Client: Which surface of the target does the binder cover?

Consultant: The target is a LexA family protein from an unclassified Paenibacillus, possibly just one domain of it. The binder, a nanobody, covers one face of its first helix, the end of a neighbouring helix and the loop that follows. All structures and outcomes here are computed predictions, with no assay behind them.

Client: The target sequence is: MGERQQAIIKFIAKYKTEHGYPPSNREIQAAVGLASVSTVNGHIDRLEKNGFITRKTDSPRTITLTDKGLTAAQ

The starting nanobody, numbered sequentially along its chain, is: QVQLQESGGGLVQAGGSLRLSCAASGRTSSIKAMGWFRQAPGKEREFVATVESFIDYTVYADFVKGRFTLSRDNAKNMVYLQMNSLKPEDTAVYYCGATTRLRLILRVEEVDYWGQGTQVTVSS

Computed backbone of the complex, before any changes:
């Protein structure tokens, strides 16, 4: 898992802890900043494929860290 | 309402080291990210290194290549840039920048507050 993906996982974990709900994709994209929307989406897709998160397609704020994702956020 | 003051610039020979400091004052609790940028004569201001306070994520420009280290003071009102193995190409005015927006990577166009800058000159 790359450095940018680790940052995204930590962002999701802390955002949920502080707000009680996960961030939207738009909030992740804004926070990450440098990459195009498609590049950020690529990182999120890889995190899902590799078992760090789950989500419902086209539904906002549905990203959930798996046990593997929670361990990686530490 | 946030003021930034850089210090630590100067003249140094190639291969030498400098440590830049940025002190933030005013409504510093609103700062979400801070860092260093530089501008050489005739060039646009460019990102060097930034750190943000949400997950403590630090990012460096590719040209840094491990030569510079960004750190924060415990009080979270100071940011430092340790610059080692300096090259003539590092000659520039170095600016501290800060934003009140939640950003993991602080880009030049998203900086809300700038310092006055500190000159770094690296002689060959």

How do they meet?

Consultant: From the binder's CDR2 loop, Phe54, Ile55 and Tyr57 lie along the target's first helix, between Ala7 and Glu18. From CDR3, Leu102 and Leu104 rest against the target's Phe11. Leu104 also shares a backbone hydrogen bond with the target's Ala31, and Arg107 reaches its Gly33 and Leu34.

Client: What does L106T+E110D do in CDR3?

Consultant: The pair is predicted to be helpful and becomes the working design. Neither old residue holds a steady contact; now Thr106 grazes the target's Gly33, while Asp110 stays free. Elsewhere, Ile55 gains the target's Phe11, Tyr57 its Val32 and Leu102 its Tyr15, while Leu104 loses Phe11 and the bond to Ala31. The loops seem to settle differently, though this design alone cannot say which swap is responsible.

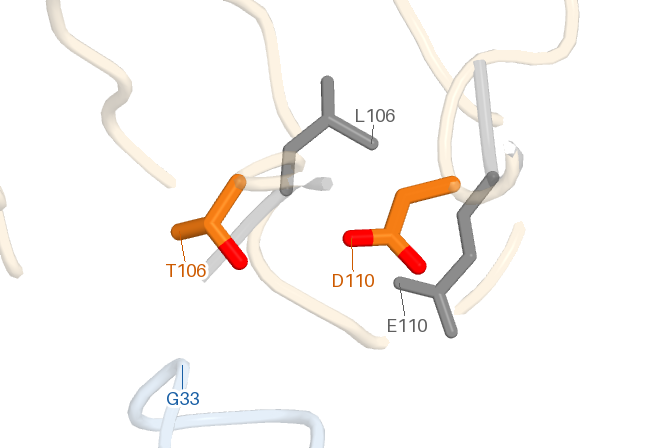
L106T+E110D near the target's Gly33, with the old binder laid onto the new pose, old side chains in gray, new ones in orange and target residues in blue. These views use one predicted model apiece and draw its polar contacts as dashes; the discussion ignores those that don't recur across predictions.

Client: And L104S?

Consultant: The modelled interaction gets much weaker. In the working design, Leu104 bonds backbone to backbone with the target's Ala30 and lies against Ala31, Val32 and Gly33. With serine, no reliable pose emerges. Small, polar serine probably cannot cover that nonpolar helix end.

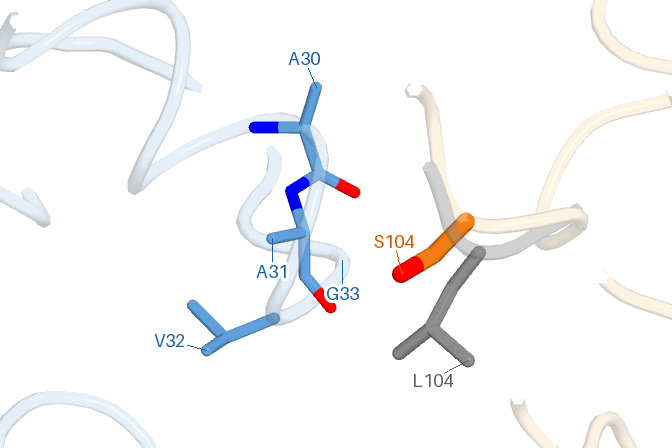
L104S laid onto the earlier pose, beside the target's Ala30, Ala31, Val32 and Gly33.

Client: How about Y57G+R103F?

Consultant: That is predicted to be very harmful. Tyr57 covers the target's Arg4, Ala7 and Val32, and Arg103 leans on its Ala30, but the variant cannot be placed with confidence. Glycine removes a broad ring and phenylalanine replaces a flexible, charged chain; either could be to blame.

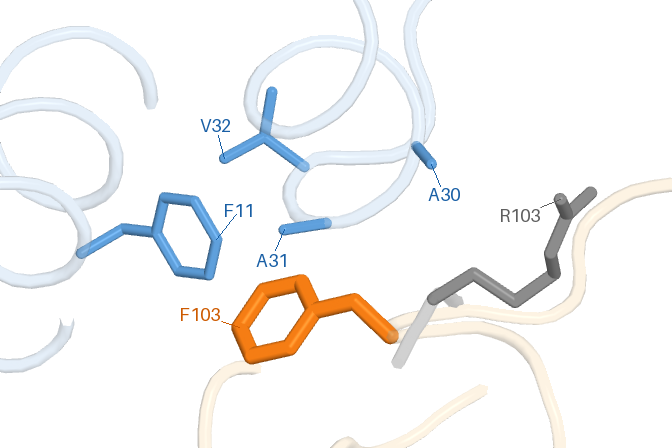
R103F laid onto the earlier pose, near the target's Phe11, Ala30, Ala31 and Val32.

Client: What happens with L102R?

Consultant: The modelled interaction weakens. Leu102 touches the target's Phe11 and Tyr15. Arginine keeps Phe11 and forms a salt bridge with Glu18, but loses Tyr15. An exposed charge pair may be worth less than a nonpolar side chain against that ring.

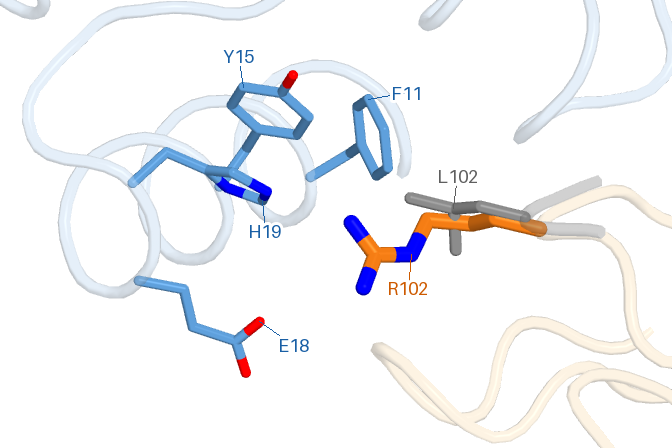
L102R with the target's Phe11, Tyr15, Glu18 and His19.

Client: Suppose we make T106L.

Consultant: This reversal is predicted to be harmful. The light touch on the target's Gly33 goes, and the earlier rearrangement largely unwinds: Ile55, Tyr57 and Leu102 lose their added contacts, while Leu104 regains Phe11 and the Ala31 bond and also meets Ala7. Since Asp110 is still present, threonine itself matters, perhaps by shaping CDR3.

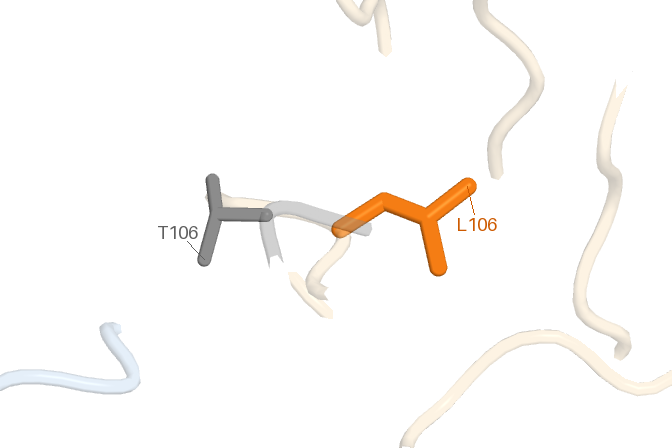
T106L with the old binder laid onto the new pose and no target residue close enough to draw.

Client: What about L102Y+R103E?

Consultant: Together they make the modelled interaction far weaker. Leu102 sits on the target's Phe11 and Tyr15, and Arg103 on its Ala30; the variant has no dependable pose. Tyrosine might crowd the rings, or glutamate might repel the target's nearby Glu27, but the effects cannot be separated.

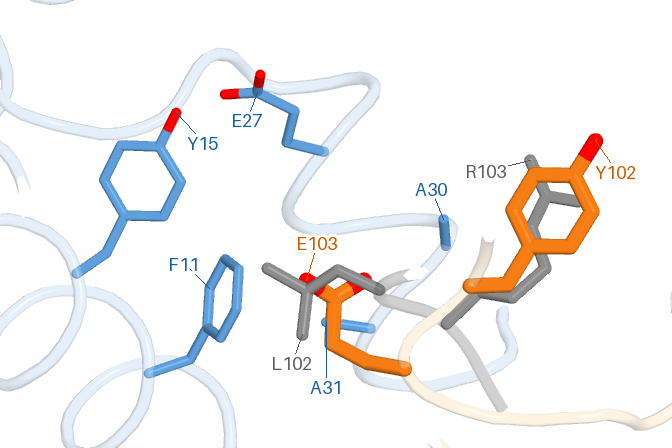
L102Y+R103E laid onto the earlier pose, with the target's Phe11, Tyr15, Glu27, Ala30 and Ala31.

Client: And R103Q+L104Y?

Consultant: The prediction is strongly harmful. Both original residues hold the helix end around the target's Ala30, and their replacements leave the binder's position uncertain. Glutamine drops a charge and tyrosine adds bulk, so the cause is unresolved.

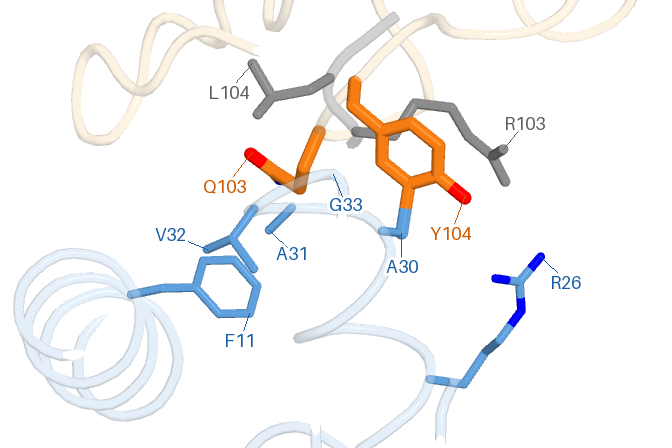
R103Q+L104Y near the target's Phe11, Arg26 and Ala30 through Gly33.

Client: How does I55M+L104V fare?

Consultant: Here the modelled interaction gets much weaker. Ile55 nestles among the target's Ala7, Lys10, Phe11 and Lys14, while Leu104 caps the other helix. Both replacements are nonpolar, yet no convincing pose results. Shape probably matters at one or both positions, since methionine is more flexible and valine shorter.

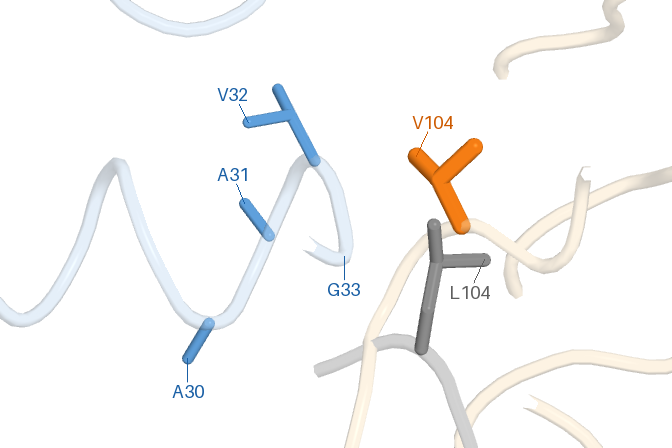
L104V beside the target's Ala30, Ala31, Val32 and Gly33.

Client: What does Y57F do?

Consultant: It is predicted to be harmless, with no clear gain, so the working design keeps tyrosine. Phenylalanine retains the contacts with the target's Arg4, Ala7 and Val32 and adds Glu3. That suggests the ring does the work and the hydroxyl is dispensable here.

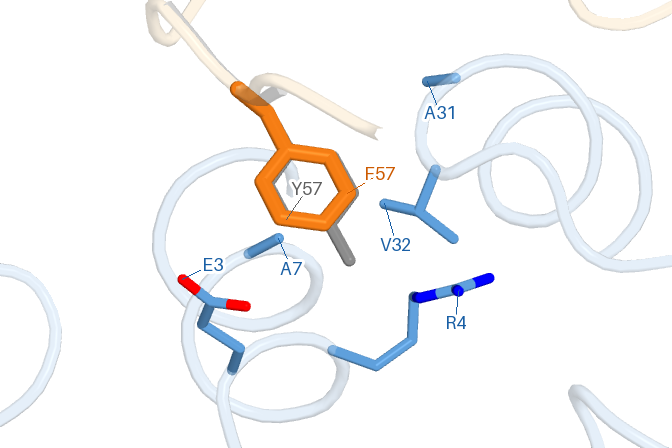
Y57F with the target's Glu3, Arg4, Ala7, Ala31 and Val32.

Client: And T106Y?

Consultant: That swap is predicted to be very harmful. Threonine only brushes the target's Gly33, yet tyrosine leaves no trustworthy pose. With leucine also doing less well, the position seems to prefer a compact side chain.

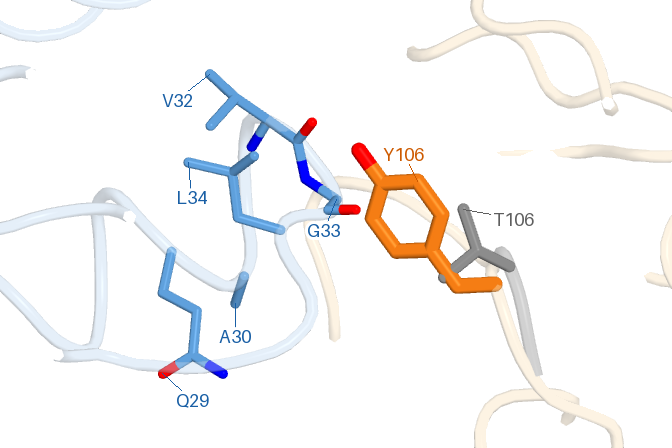
T106Y laid onto the earlier pose, near the target's Gln29, Ala30, Val32, Gly33 and Leu34.

Client: What comes of F54Y?

Consultant: The modelled interaction gets weaker. Like phenylalanine, tyrosine lies against the target's Phe11, Lys14, Tyr15 and Glu18 and hydrogen-bonds through its backbone to Lys14. It even adds bonds to Glu18 and the Tyr15 backbone. The contacts don't explain the loss, though taking a hydroxyl out of water may cost more than those bonds repay.

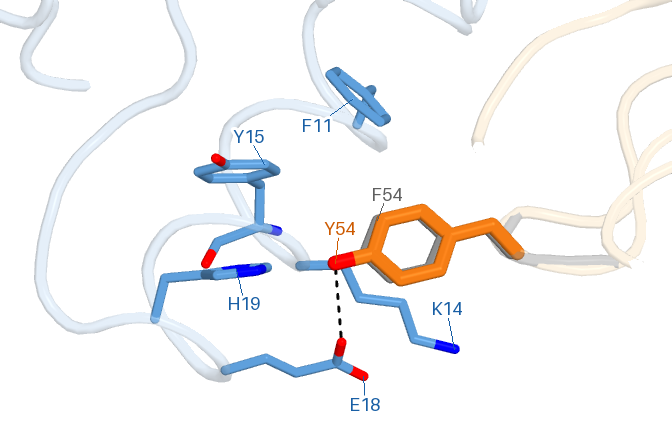
F54Y with the target's Phe11, Lys14, Tyr15, Glu18 and His19.

Client: How about I55D+R103F?

Consultant: The pair is predicted to be severely harmful. Ile55's seat on the first helix and Arg103's contact with the target's Ala30 give way to an uncertain pose. Aspartate may suit the nonpolar Ala7 and Phe11 poorly, despite the neighbouring lysines. But R103F appears in another much weaker design, so neither swap can be singled out.

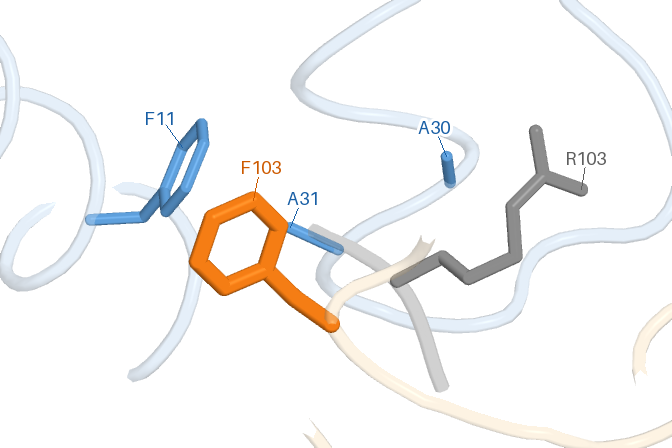
R103F laid onto the earlier pose, beside the target's Phe11, Ala30 and Ala31.

Client: And L104T?

Consultant: The modelled interaction becomes far weaker. Leucine spans the target's Ala30 through Gly33, whereas threonine yields no reliable placement. As with serine, a short, polar side chain seems unable to replace leucine's reach and nonpolar surface.

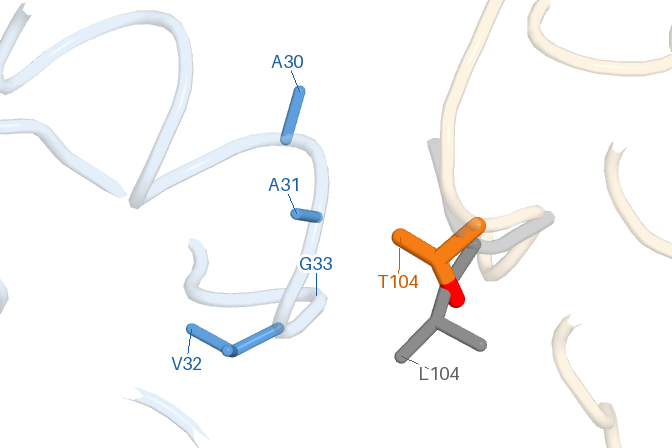
L104T laid onto the earlier pose, with the target's Ala30, Ala31, Val32 and Gly33.

Client: What does E52N do in CDR2?

Consultant: It is predicted to be helpful and joins the working design. Glutamate only skims the target's Ala31, while asparagine hydrogen-bonds to that residue's backbone. Helix ends expose carbonyl oxygens, which plausibly suit an amide donor better than a negative charge.

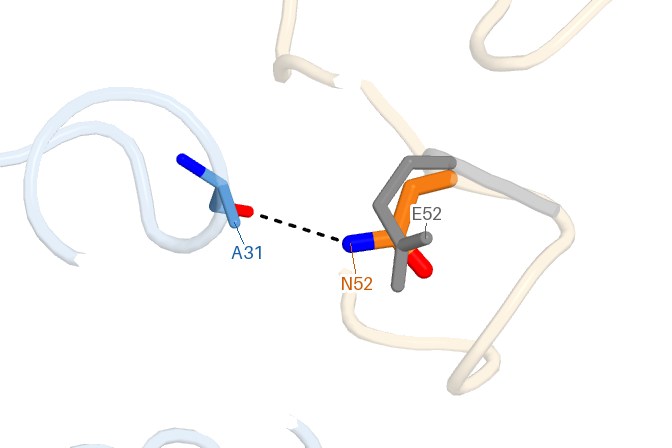
E52N beside the target's Ala31.

Client: What about S53L?

Consultant: The modelled interaction gets stronger, and the working design takes this swap. Neither serine nor leucine steadily touches the target, and Leu102 loses its contact with the target's Phe11. The contacts don't account for the gain; an effect on the shape of CDR2 is one possibility.

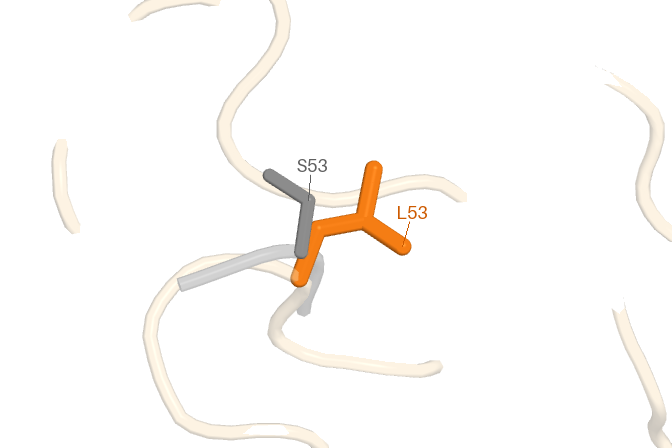
S53L, with no target residue close enough to draw.

Client: And L53W?

Consultant: It is predicted to be harmful, so leucine stays. Tryptophan makes no lasting target contact either, although Leu102 recovers the target's Phe11. Again the contacts offer no explanation. Perhaps the loop accommodates a medium side chain better than a small or very large one.

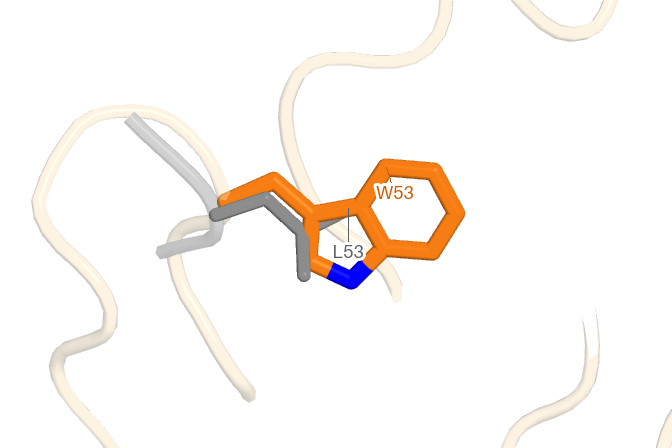
L53W, with no target residue near enough to be shown.

Client: Which design is best overall?

Consultant: The one carrying E52N+S53L+L106T+E110D. Its modelled interaction is much stronger than the starting design's, and its interface is predicted with confidence.

Its sequence is: QVQLQESGGGLVQAGGSLRLSCAASGRTSSIKAMGWFRQAPGKEREFVATVNLFIDYTVYADFVKGRFTLSRDNAKNMVYLQMNSLKPEDTAVYYCGATTRLRLITRVEDVDYWGQGTQVTVSS

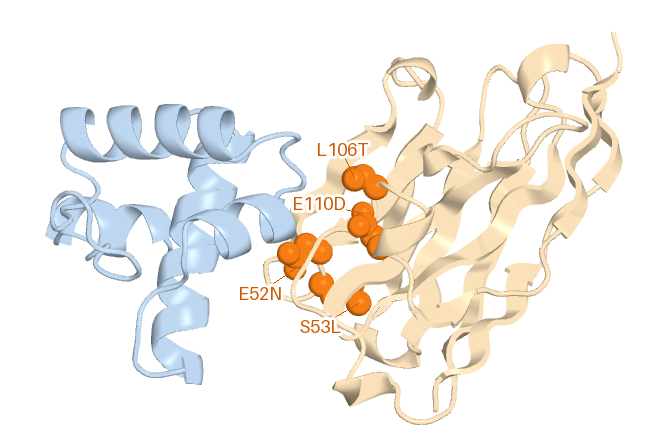
The whole final complex, with the target in pale blue, the binder in pale orange and side chains that differ from the start as orange spheres.

Client: So what does this target want from a binder?

Consultant: The predictions favor mostly nonpolar cover along the target's first helix. The binder's Phe54 lies over Phe11, Lys14, Tyr15 and Glu18, Ile55 over Ala7, Lys10 and Phe11, and Leu102 against Tyr15. Position 57 accepts either tyrosine or phenylalanine over the target's Glu3, Arg4, Ala7 and Val32, though the final tyrosine also hydrogen-bonds to Arg4.

At the target's neighbouring helix end, they favor the binder's Leu104 bonded to the Ala30 backbone and covering Ala31 through Gly33, with Asn52 bonding to the Ala31 backbone. Compact Thr106 and medium-sized Leu53 appear to help indirectly. Ile55 and Arg103 are sensible to keep, although they change only in paired swaps, and Asp110's own contribution is unknown.

The predictions argue against short, polar residues at binder position 104, larger ones at 106 and tryptophan at 53. They also disfavor arginine at 102 and tyrosine at 54, where added polar contacts come with a weaker modelled interaction.